Designing a minibinder against human protocadherin gamma-A7

The target is a cadherin domain of human protocadherin gamma-A7.

Target sequence: LTEEINVKIMENTAPGVRFPLSEAGDPDVGTNSLQSYQLSPNRHFSLAVQSGDDETKYPELVLERVLDREEERVHHLVLTASDGGDPPRSSTAHIQVTVVDVNDHTPVF

Starting binder sequence: SKYLKYLIRRIQQYYQQYEELIKKDPGQGKQYLMQIKLWVQTLIKQMPPEEAAQLQQYLEYFEKLIEELES

This is the structural model for those sequences.
């Protein structure tokens, strides 16, 4: 995992939209493969794991509730990845979700 | 790389979802396309230049589509 993951989400994004978070760092140690991902507790996001063509598991952030930039402009989340090694290895990444106002992207001349 | 292949497949899936959405709700479709564009822009900043170049063509296509929707 990268140490920090930055995601920008427009505040009017519909629930159900998914955002890939990271390339799957596969901490393959001999015969072991990546076993799990865990997302820190929060009210707006859940974690989905998508299998790629070669059974690689890619974490994706799922929007569960409509975001309100006035309530919270930046969401801080922690993603943990663990393998099944002996001993197991794990790593963490910090996710910073920035809520973007649609009007902020309209050019003014 | 395997991750780039995965991302391209997801971009193509998001584009298919956009095509269905724009038929039902043009305003929501445009907003969804803008979110896809923003996501691709963010990816390009975090990738090696060789891989970013492959995503750049998708970004340029989405920008063109958004301009057409606004005209």
């Amino acid at each position: 995992l990268t140490e920090e993951i930055n995601v920008k989400i427009m505040e009017n994004t519909a629930p159900g939209v998914r955002f890939p978070l990271s390339e799957a760092g596969d901490p393959d140690v001999g015969t072991n493969s990546l076993q799990s991902y865990q997302l820190s507790p929060n009210r707006h996001f859940s974690l989905a794991v998508q299998s790629g063509d070669d059974e690689t598991k890619y974490p994706e952030l799922v929007l569960e509730r409509v975001l309100d930039r006035e309530e919270e402009r930046v969401h801080h989340l922690v993603l943990t990845a663990s393998d099944g090694g002996d001993p197991p290895r794990s790593s963490t990444a910090h996710i910073q979700v920035t809520v973007v106002d649609v009007n902020d992207h309209t050019p003014v001349f | 790389s395997k991750y780039l292949k995965y991302l391209i497949r997801r971009i193509q899936q998001y584009y298919q979802q956009y095509e269905e959405l724009i038929k039902k709700d043009p305003g929501q479709g445009k907003q969804y396309l803008m979110q896809i564009k923003l996501w691709v822009q963010t990816l390009i900043k975090q990738m090696p230049p060789e891989e970013a170049a492959q995503l750049q063509q998708y970004l340029e296509y989405f920008e063109k589509l958004i301009e057409e929707l606004e005209s």

All structures and effects on binding here are computed predictions, not measurements.

Round 1 tries p.Thr42Gln in the binder's second helix, and versus the starting design this variant is probably the weaker binder. Thr42 only grazes target Asn6 and Lys8. The longer glutamine may fit poorly against that strand, but the variant has no reliable pose to confirm it.

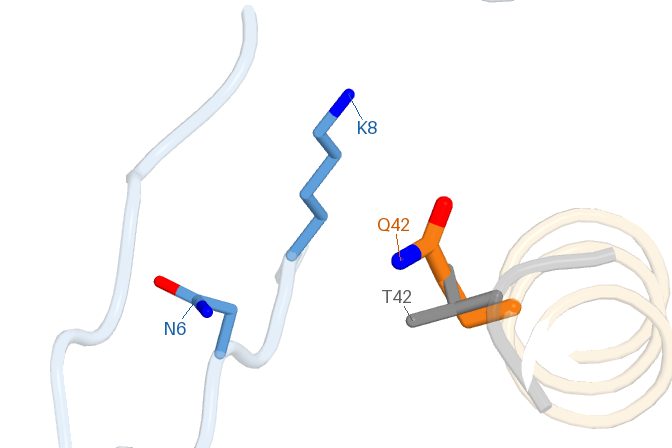
The p.Thr42Gln site near target Asn6 and Lys8, with the old side chain gray, the new one orange and target residues blue. Dashes in these pictures mark polar contacts in a single prediction; the discussion ignores those that don't recur across predictions.

Round 2 tests p.Tyr3Leu in the first helix, and the predicted effect is unfavorable. Tyr3 lies against target Ser22, Glu23 and Tyr58 and hydrogen-bonds to the backbone of the first two. The variant cannot be placed confidently, but leucine has neither the ring nor the hydroxyl, and either could matter.

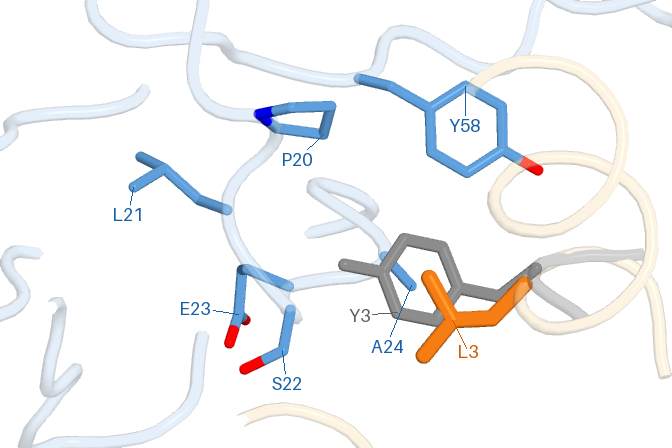
The p.Tyr3Leu site with target Ser22, Glu23 and Tyr58.

Owing to p.Gln35Leu in round 3, the modelled complex weakens greatly. From the second helix, Gln35 hydrogen-bonds to target Thr13 and the backbone of Lys8 and Met10, while resting against Ile9 and Phe19. Leucine's placement is uncertain, but its hydrocarbon side chain cannot supply those bonds, which likely explains the loss.

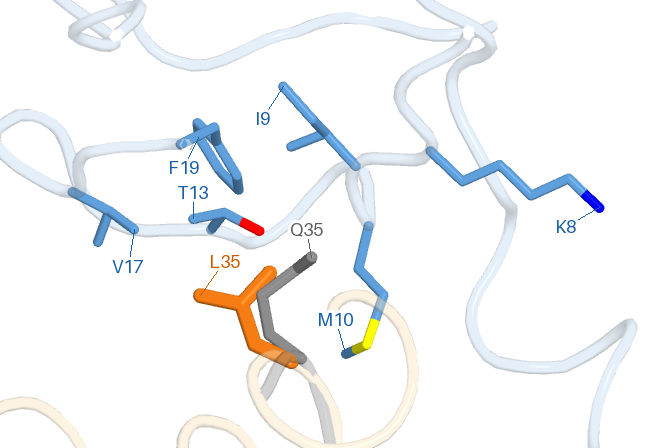
The p.Gln35Leu variant laid onto the earlier pose, with target Lys8, Met10 and Thr13.

With p.Lys2Glu in round 4, predicted binding goes down sharply. Lys2, at the start of the first helix, forms a salt bridge with target Asp54. No dependable pose emerges, though placing one carboxylate beside another suggests repulsion.

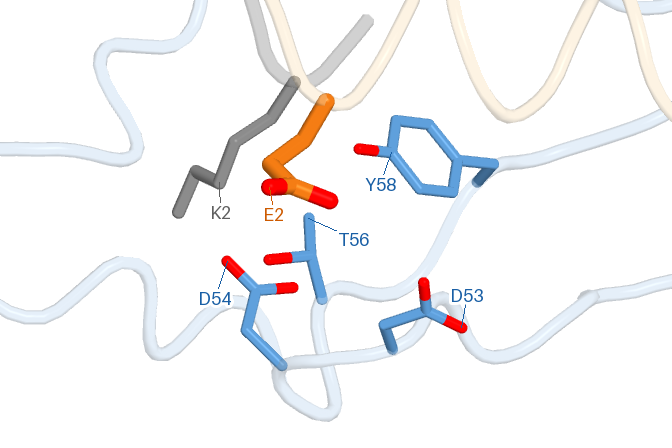
The p.Lys2Glu site with target Asp53 and Asp54.

Round 5's p.Arg10Tyr variant is expected to keep roughly the same affinity. Arg10, in the first helix, pairs with target Glu60 but also sits near the positive target Arg18. Tyrosine instead contacts Arg18 and Pro20 and bonds to the Arg18 backbone. The pose shifts, and binder Tyr14 loses its own bond to that backbone. Gains and losses seem to cancel, and the starting sequence remains the working design.

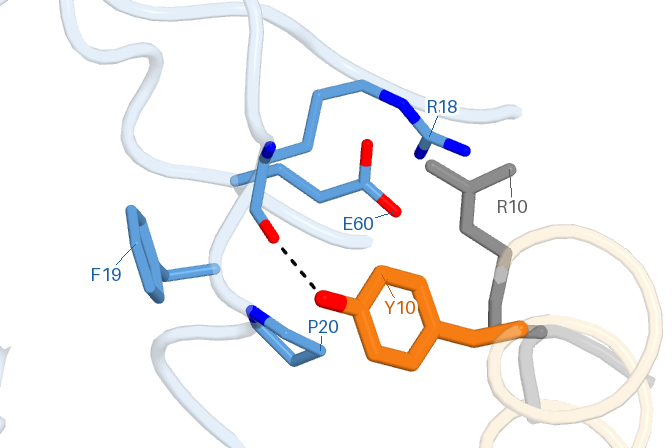
The p.Arg10Tyr site with target Arg18, Pro20 and Glu60.

Introducing p.Lys45Glu in round 6 raises the predicted affinity. Lys45, in the second helix, holds a positive charge close to target Lys8. Glutamate makes only faint contact there, so relief of repulsion is a likelier explanation than a new salt bridge. Binder Arg9 and Arg10 also gain contact with target Gly52 and Gln50, respectively. This variant becomes the working design.

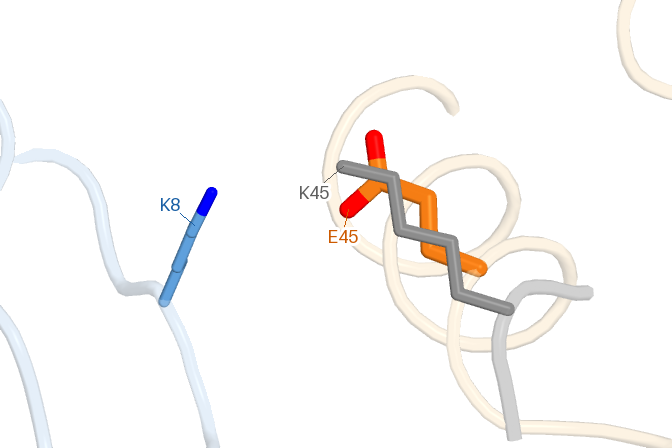
The p.Lys45Glu site with target Lys8.

Round 7 combines p.Tyr32Ile and p.Gln46His, and versus the working design the variant is probably a much weaker binder. Both sit in the second helix, where Tyr32 covers target Val17 and Gln46 hydrogen-bonds to the backbone of target Asn6. Either contact could suffer, but the pose is unreliable and neither mutation can be blamed individually.

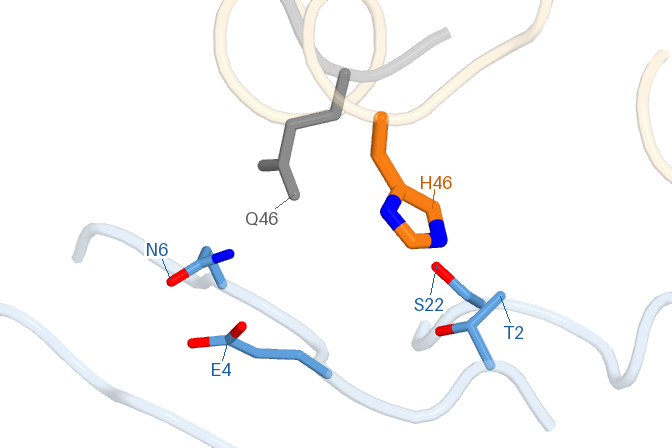
The p.Gln46His site with target Asn6 and Ser22.

Round 8 pairs p.Tyr6Ile with p.Trp39Met, to little predicted effect. Tyr6, in the first helix, touches target Pro20, Gln50 and Tyr58 and hydrogen-bonds to Glu60; isoleucine keeps only Tyr58. On the second helix, Trp39 rests on target Pro20, whereas the flexible methionine reaches Phe19 too. Binder Arg10 trades packing on target Gln50 for a hydrogen bond to it. These changes may offset one another, and the pair is not kept.

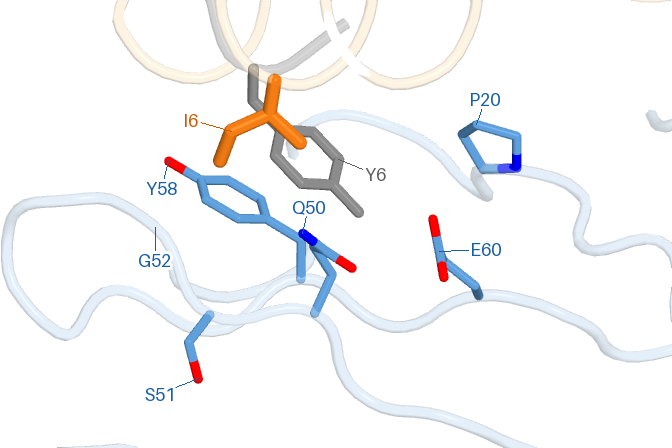
The p.Tyr6Ile site with target Pro20, Gln50, Tyr58 and Glu60.

With p.Tyr32Val and p.Leu38Glu in round 9, the modelled complex weakens markedly. Valine offers target Val17 less surface than tyrosine does, and glutamate puts a charge where Leu38, also in the second helix, nestles against target Lys8 and Val100. Either change could be costly, and there is no trustworthy pose to consult.

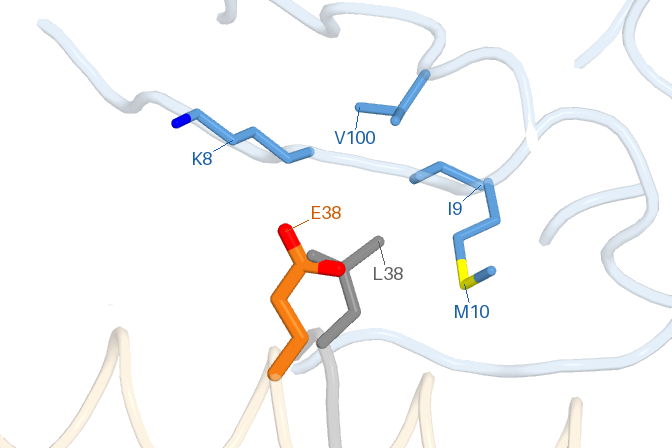
The p.Leu38Glu site with target Lys8 and Val100.

For p.Glu19Leu in round 10, predicted binding stays about level. Neither side chain at this first-helix position makes lasting contact with the target, which plausibly explains the indifference. Glu19 stays.

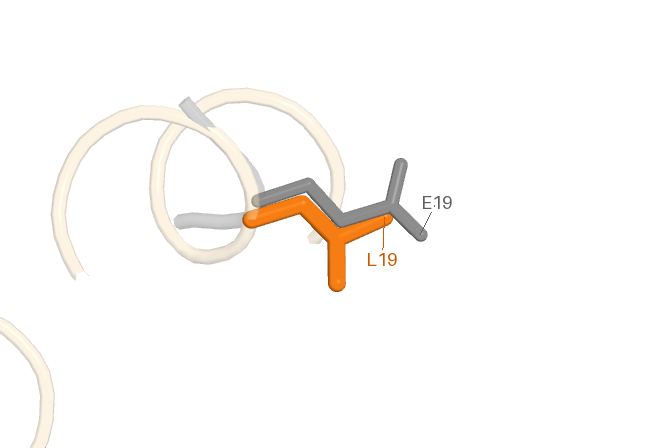
The p.Glu19Leu site, with no target residue close enough to draw.

Round 11's p.Met34Asp variant is expected to lose affinity. Met34, in the second helix, lies against target Met10 and His105, while the short, charged aspartate reaches only Met10. Binder Gln31 also loses its hydrogen bond to target Asn12. This patch seems to prefer a longer, nonpolar partner.

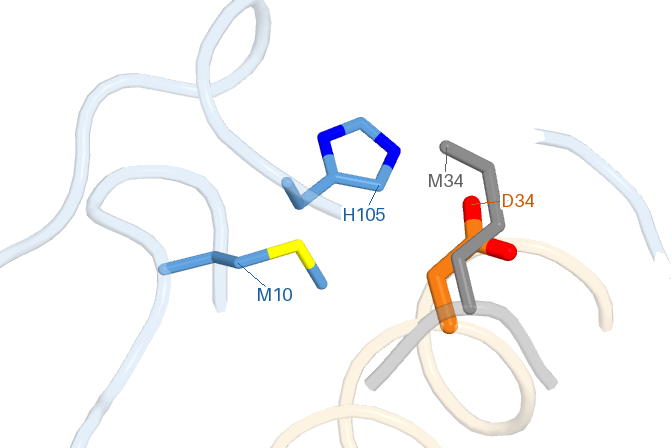
The p.Met34Asp site with target Met10 and His105.

Introducing p.Tyr3Arg in round 12 lowers the computed affinity. Arginine keeps contact with target Glu23 and Tyr58 and bonds to the Glu23 backbone, but loses the tyrosine's contact with Ser22. Since leucine also falls short here, the broad aromatic ring may be what suits this surface.

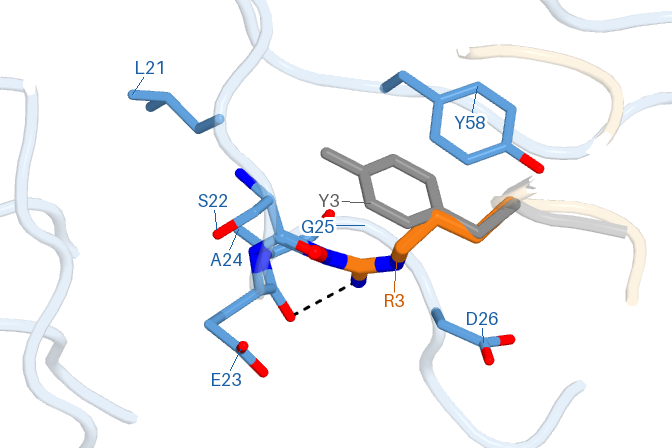
The p.Tyr3Arg site with target Ser22, Glu23 and Tyr58.

Round 13 tries p.Tyr6Leu, and versus the working design it is probably the weaker binder. The pose is uncertain, but leucine cannot make the tyrosine's hydrogen bond to target Glu60. Isoleucine also lacks that bond yet is tolerated alongside p.Trp39Met, so side-chain shape or the accompanying mutation may matter too.

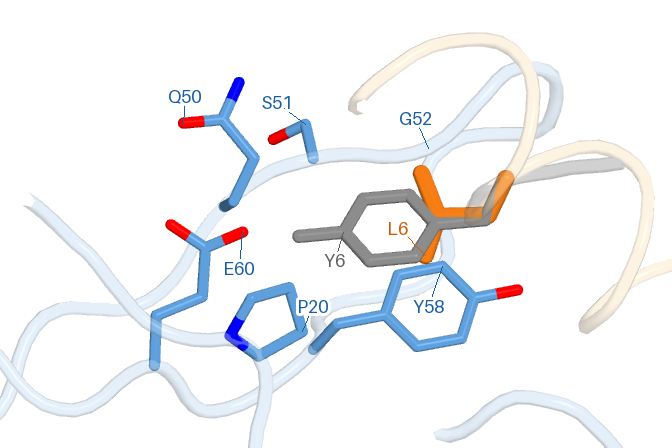
The p.Tyr6Leu variant laid onto the earlier pose, with target Pro20, Tyr58 and Glu60.

In round 14, p.Lys2Arg has essentially no predicted effect. Arginine preserves both the contact and the salt bridge with target Asp54, so the two positive side chains appear interchangeable. The working design is unchanged.

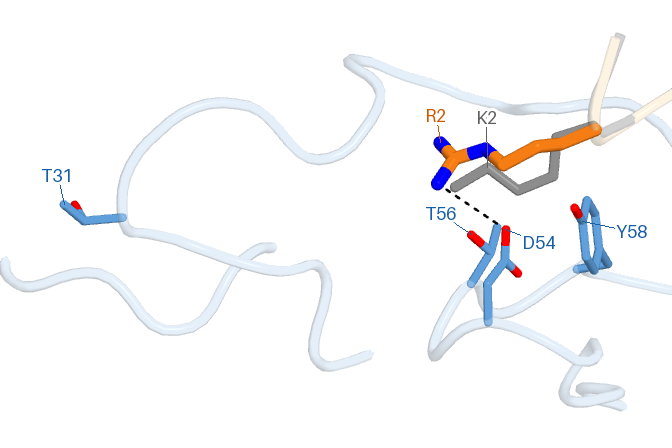
The p.Lys2Arg site with target Asp54 and Tyr58.

Owing to p.Gln35Asn in round 15, the modelled complex weakens. Asparagine keeps the hydrogen bonds to target Thr13 and the Met10 backbone, but loses the Lys8 backbone bond and the contact with Phe19. It is one methylene shorter than glutamine, so together with the leucine result this suggests that the site needs both an amide and enough reach.

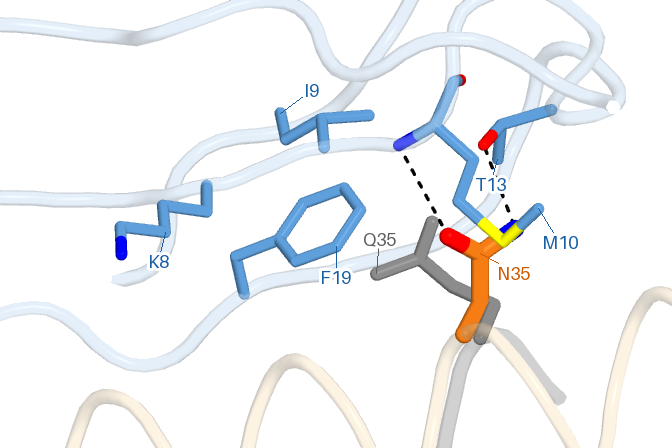
The p.Gln35Asn site with target Lys8, Met10, Thr13 and Phe19.

With p.Tyr6Arg in round 16, predicted binding goes down steeply. Arginine could in principle pair with target Glu60, but no convincing pose appears. A flexible, charged side chain may be a poor substitute for a ring lying against target Pro20 and Tyr58.

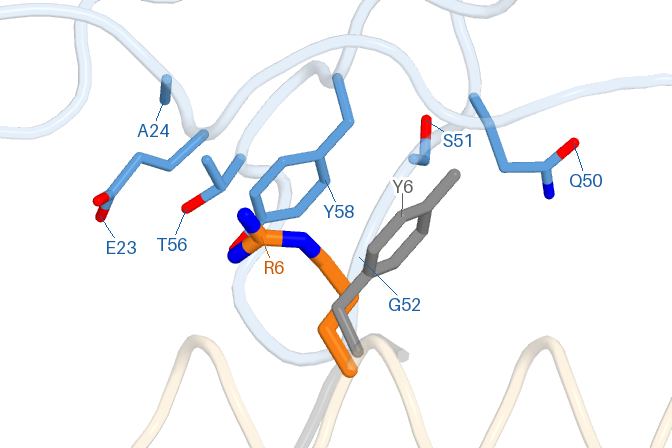
The p.Tyr6Arg variant laid onto the earlier pose, with target Gln50 and Tyr58.

Round 17's variant, carrying p.Lys2Pro and p.Tyr14Phe, is expected to gain a great deal of affinity. Proline, often comfortable at the start of a helix, gives up the salt bridge and only brushes target Asp54 and Tyr58. Further along the first helix, phenylalanine drops the tyrosine's bond to the target Arg18 backbone and settles against Arg18 and Pro20. Binder Tyr3 and Trp39 gain hydrogen bonds to the backbone of target Glu23 and Pro20, respectively. The binder may simply seat better, though the credit cannot be divided. Both mutations enter the working design.

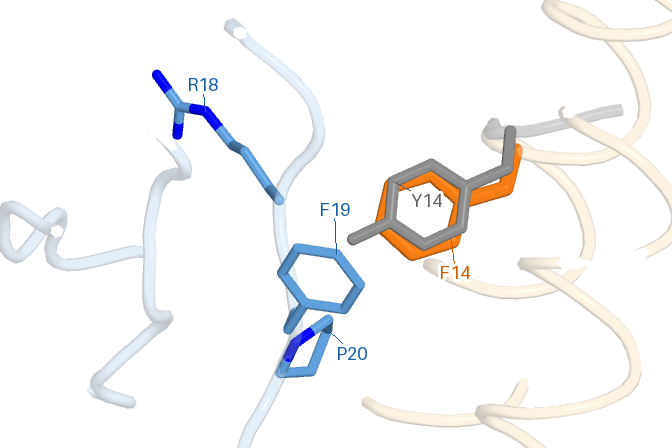
The p.Tyr14Phe site with target Arg18, Phe19 and Pro20.

Introducing p.Ile44Ala in round 18 raises the predicted affinity. Neither residue at this second-helix position steadily touches the target, so the effect is presumably indirect, perhaps through how the helix sits. Binder Trp39 gains contact with target Phe19, binder Thr42 meets target Val7, and binder Gln46 bonds to target Ser22. Binder Glu51 is also no longer near the like charge of target Glu23. The mutation is kept.

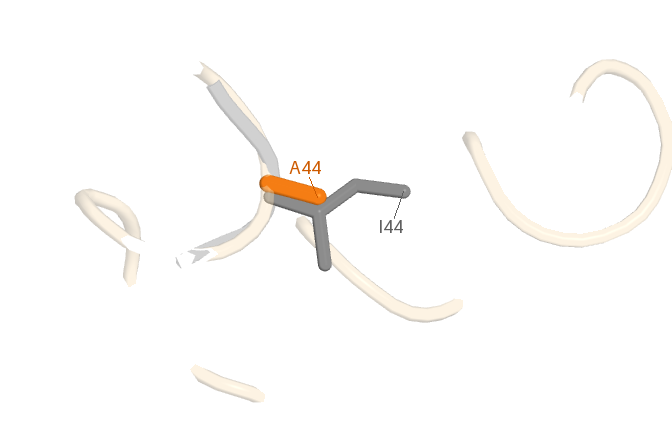
The p.Ile44Ala site, with no target residue close enough to draw.

The best design overall carries p.Lys2Pro, p.Tyr14Phe, p.Ile44Ala and p.Lys45Glu. Its interface is confidently modelled, and it is predicted to bind far better than the starting design.

Final binder sequence: SPYLKYLIRRIQQFYQQYEELIKKDPGQGKQYLMQIKLWVQTLAEQMPPEEAAQLQQYLEYFEKLIEELES

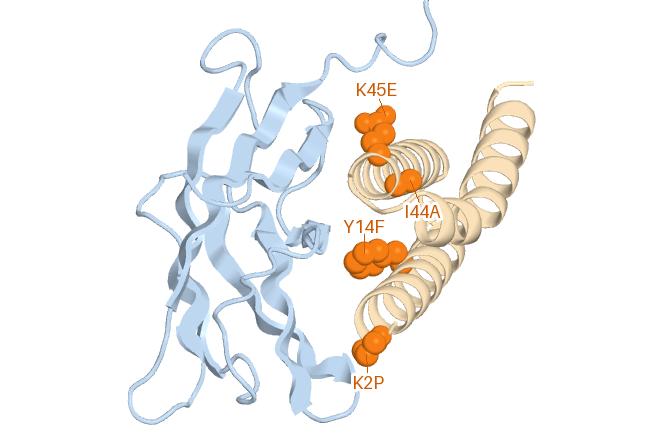
The final complex, with the target pale blue, the binder pale orange and the side chains that differ from the start as orange spheres.

On the binder's first helix, the predictions favor tyrosine at position 3, against target Ser22, Glu23 and Tyr58, and at position 6, spanning target Pro20, Tyr58 and Glu60. Leucine or arginine at either position is disfavored. Position 10 accepts arginine or tyrosine. Pro2 and Phe14 are favored as a pair, so the salt bridge to target Asp54 appears dispensable, although an acidic residue at position 2 is best avoided.

On the second helix, the predictions favor glutamine at position 35 to reach the target backbone at Lys8 and Met10, methionine over aspartate at 34, threonine over glutamine at 42, and alanine over isoleucine at 44. Tyr32, Leu38, Trp39 and Gln46 also carry the interface and are reasonable to retain, though they are tested only in pairs. At position 45, beside target Lys8, the predictions favor glutamate and argue against keeping the positive lysine.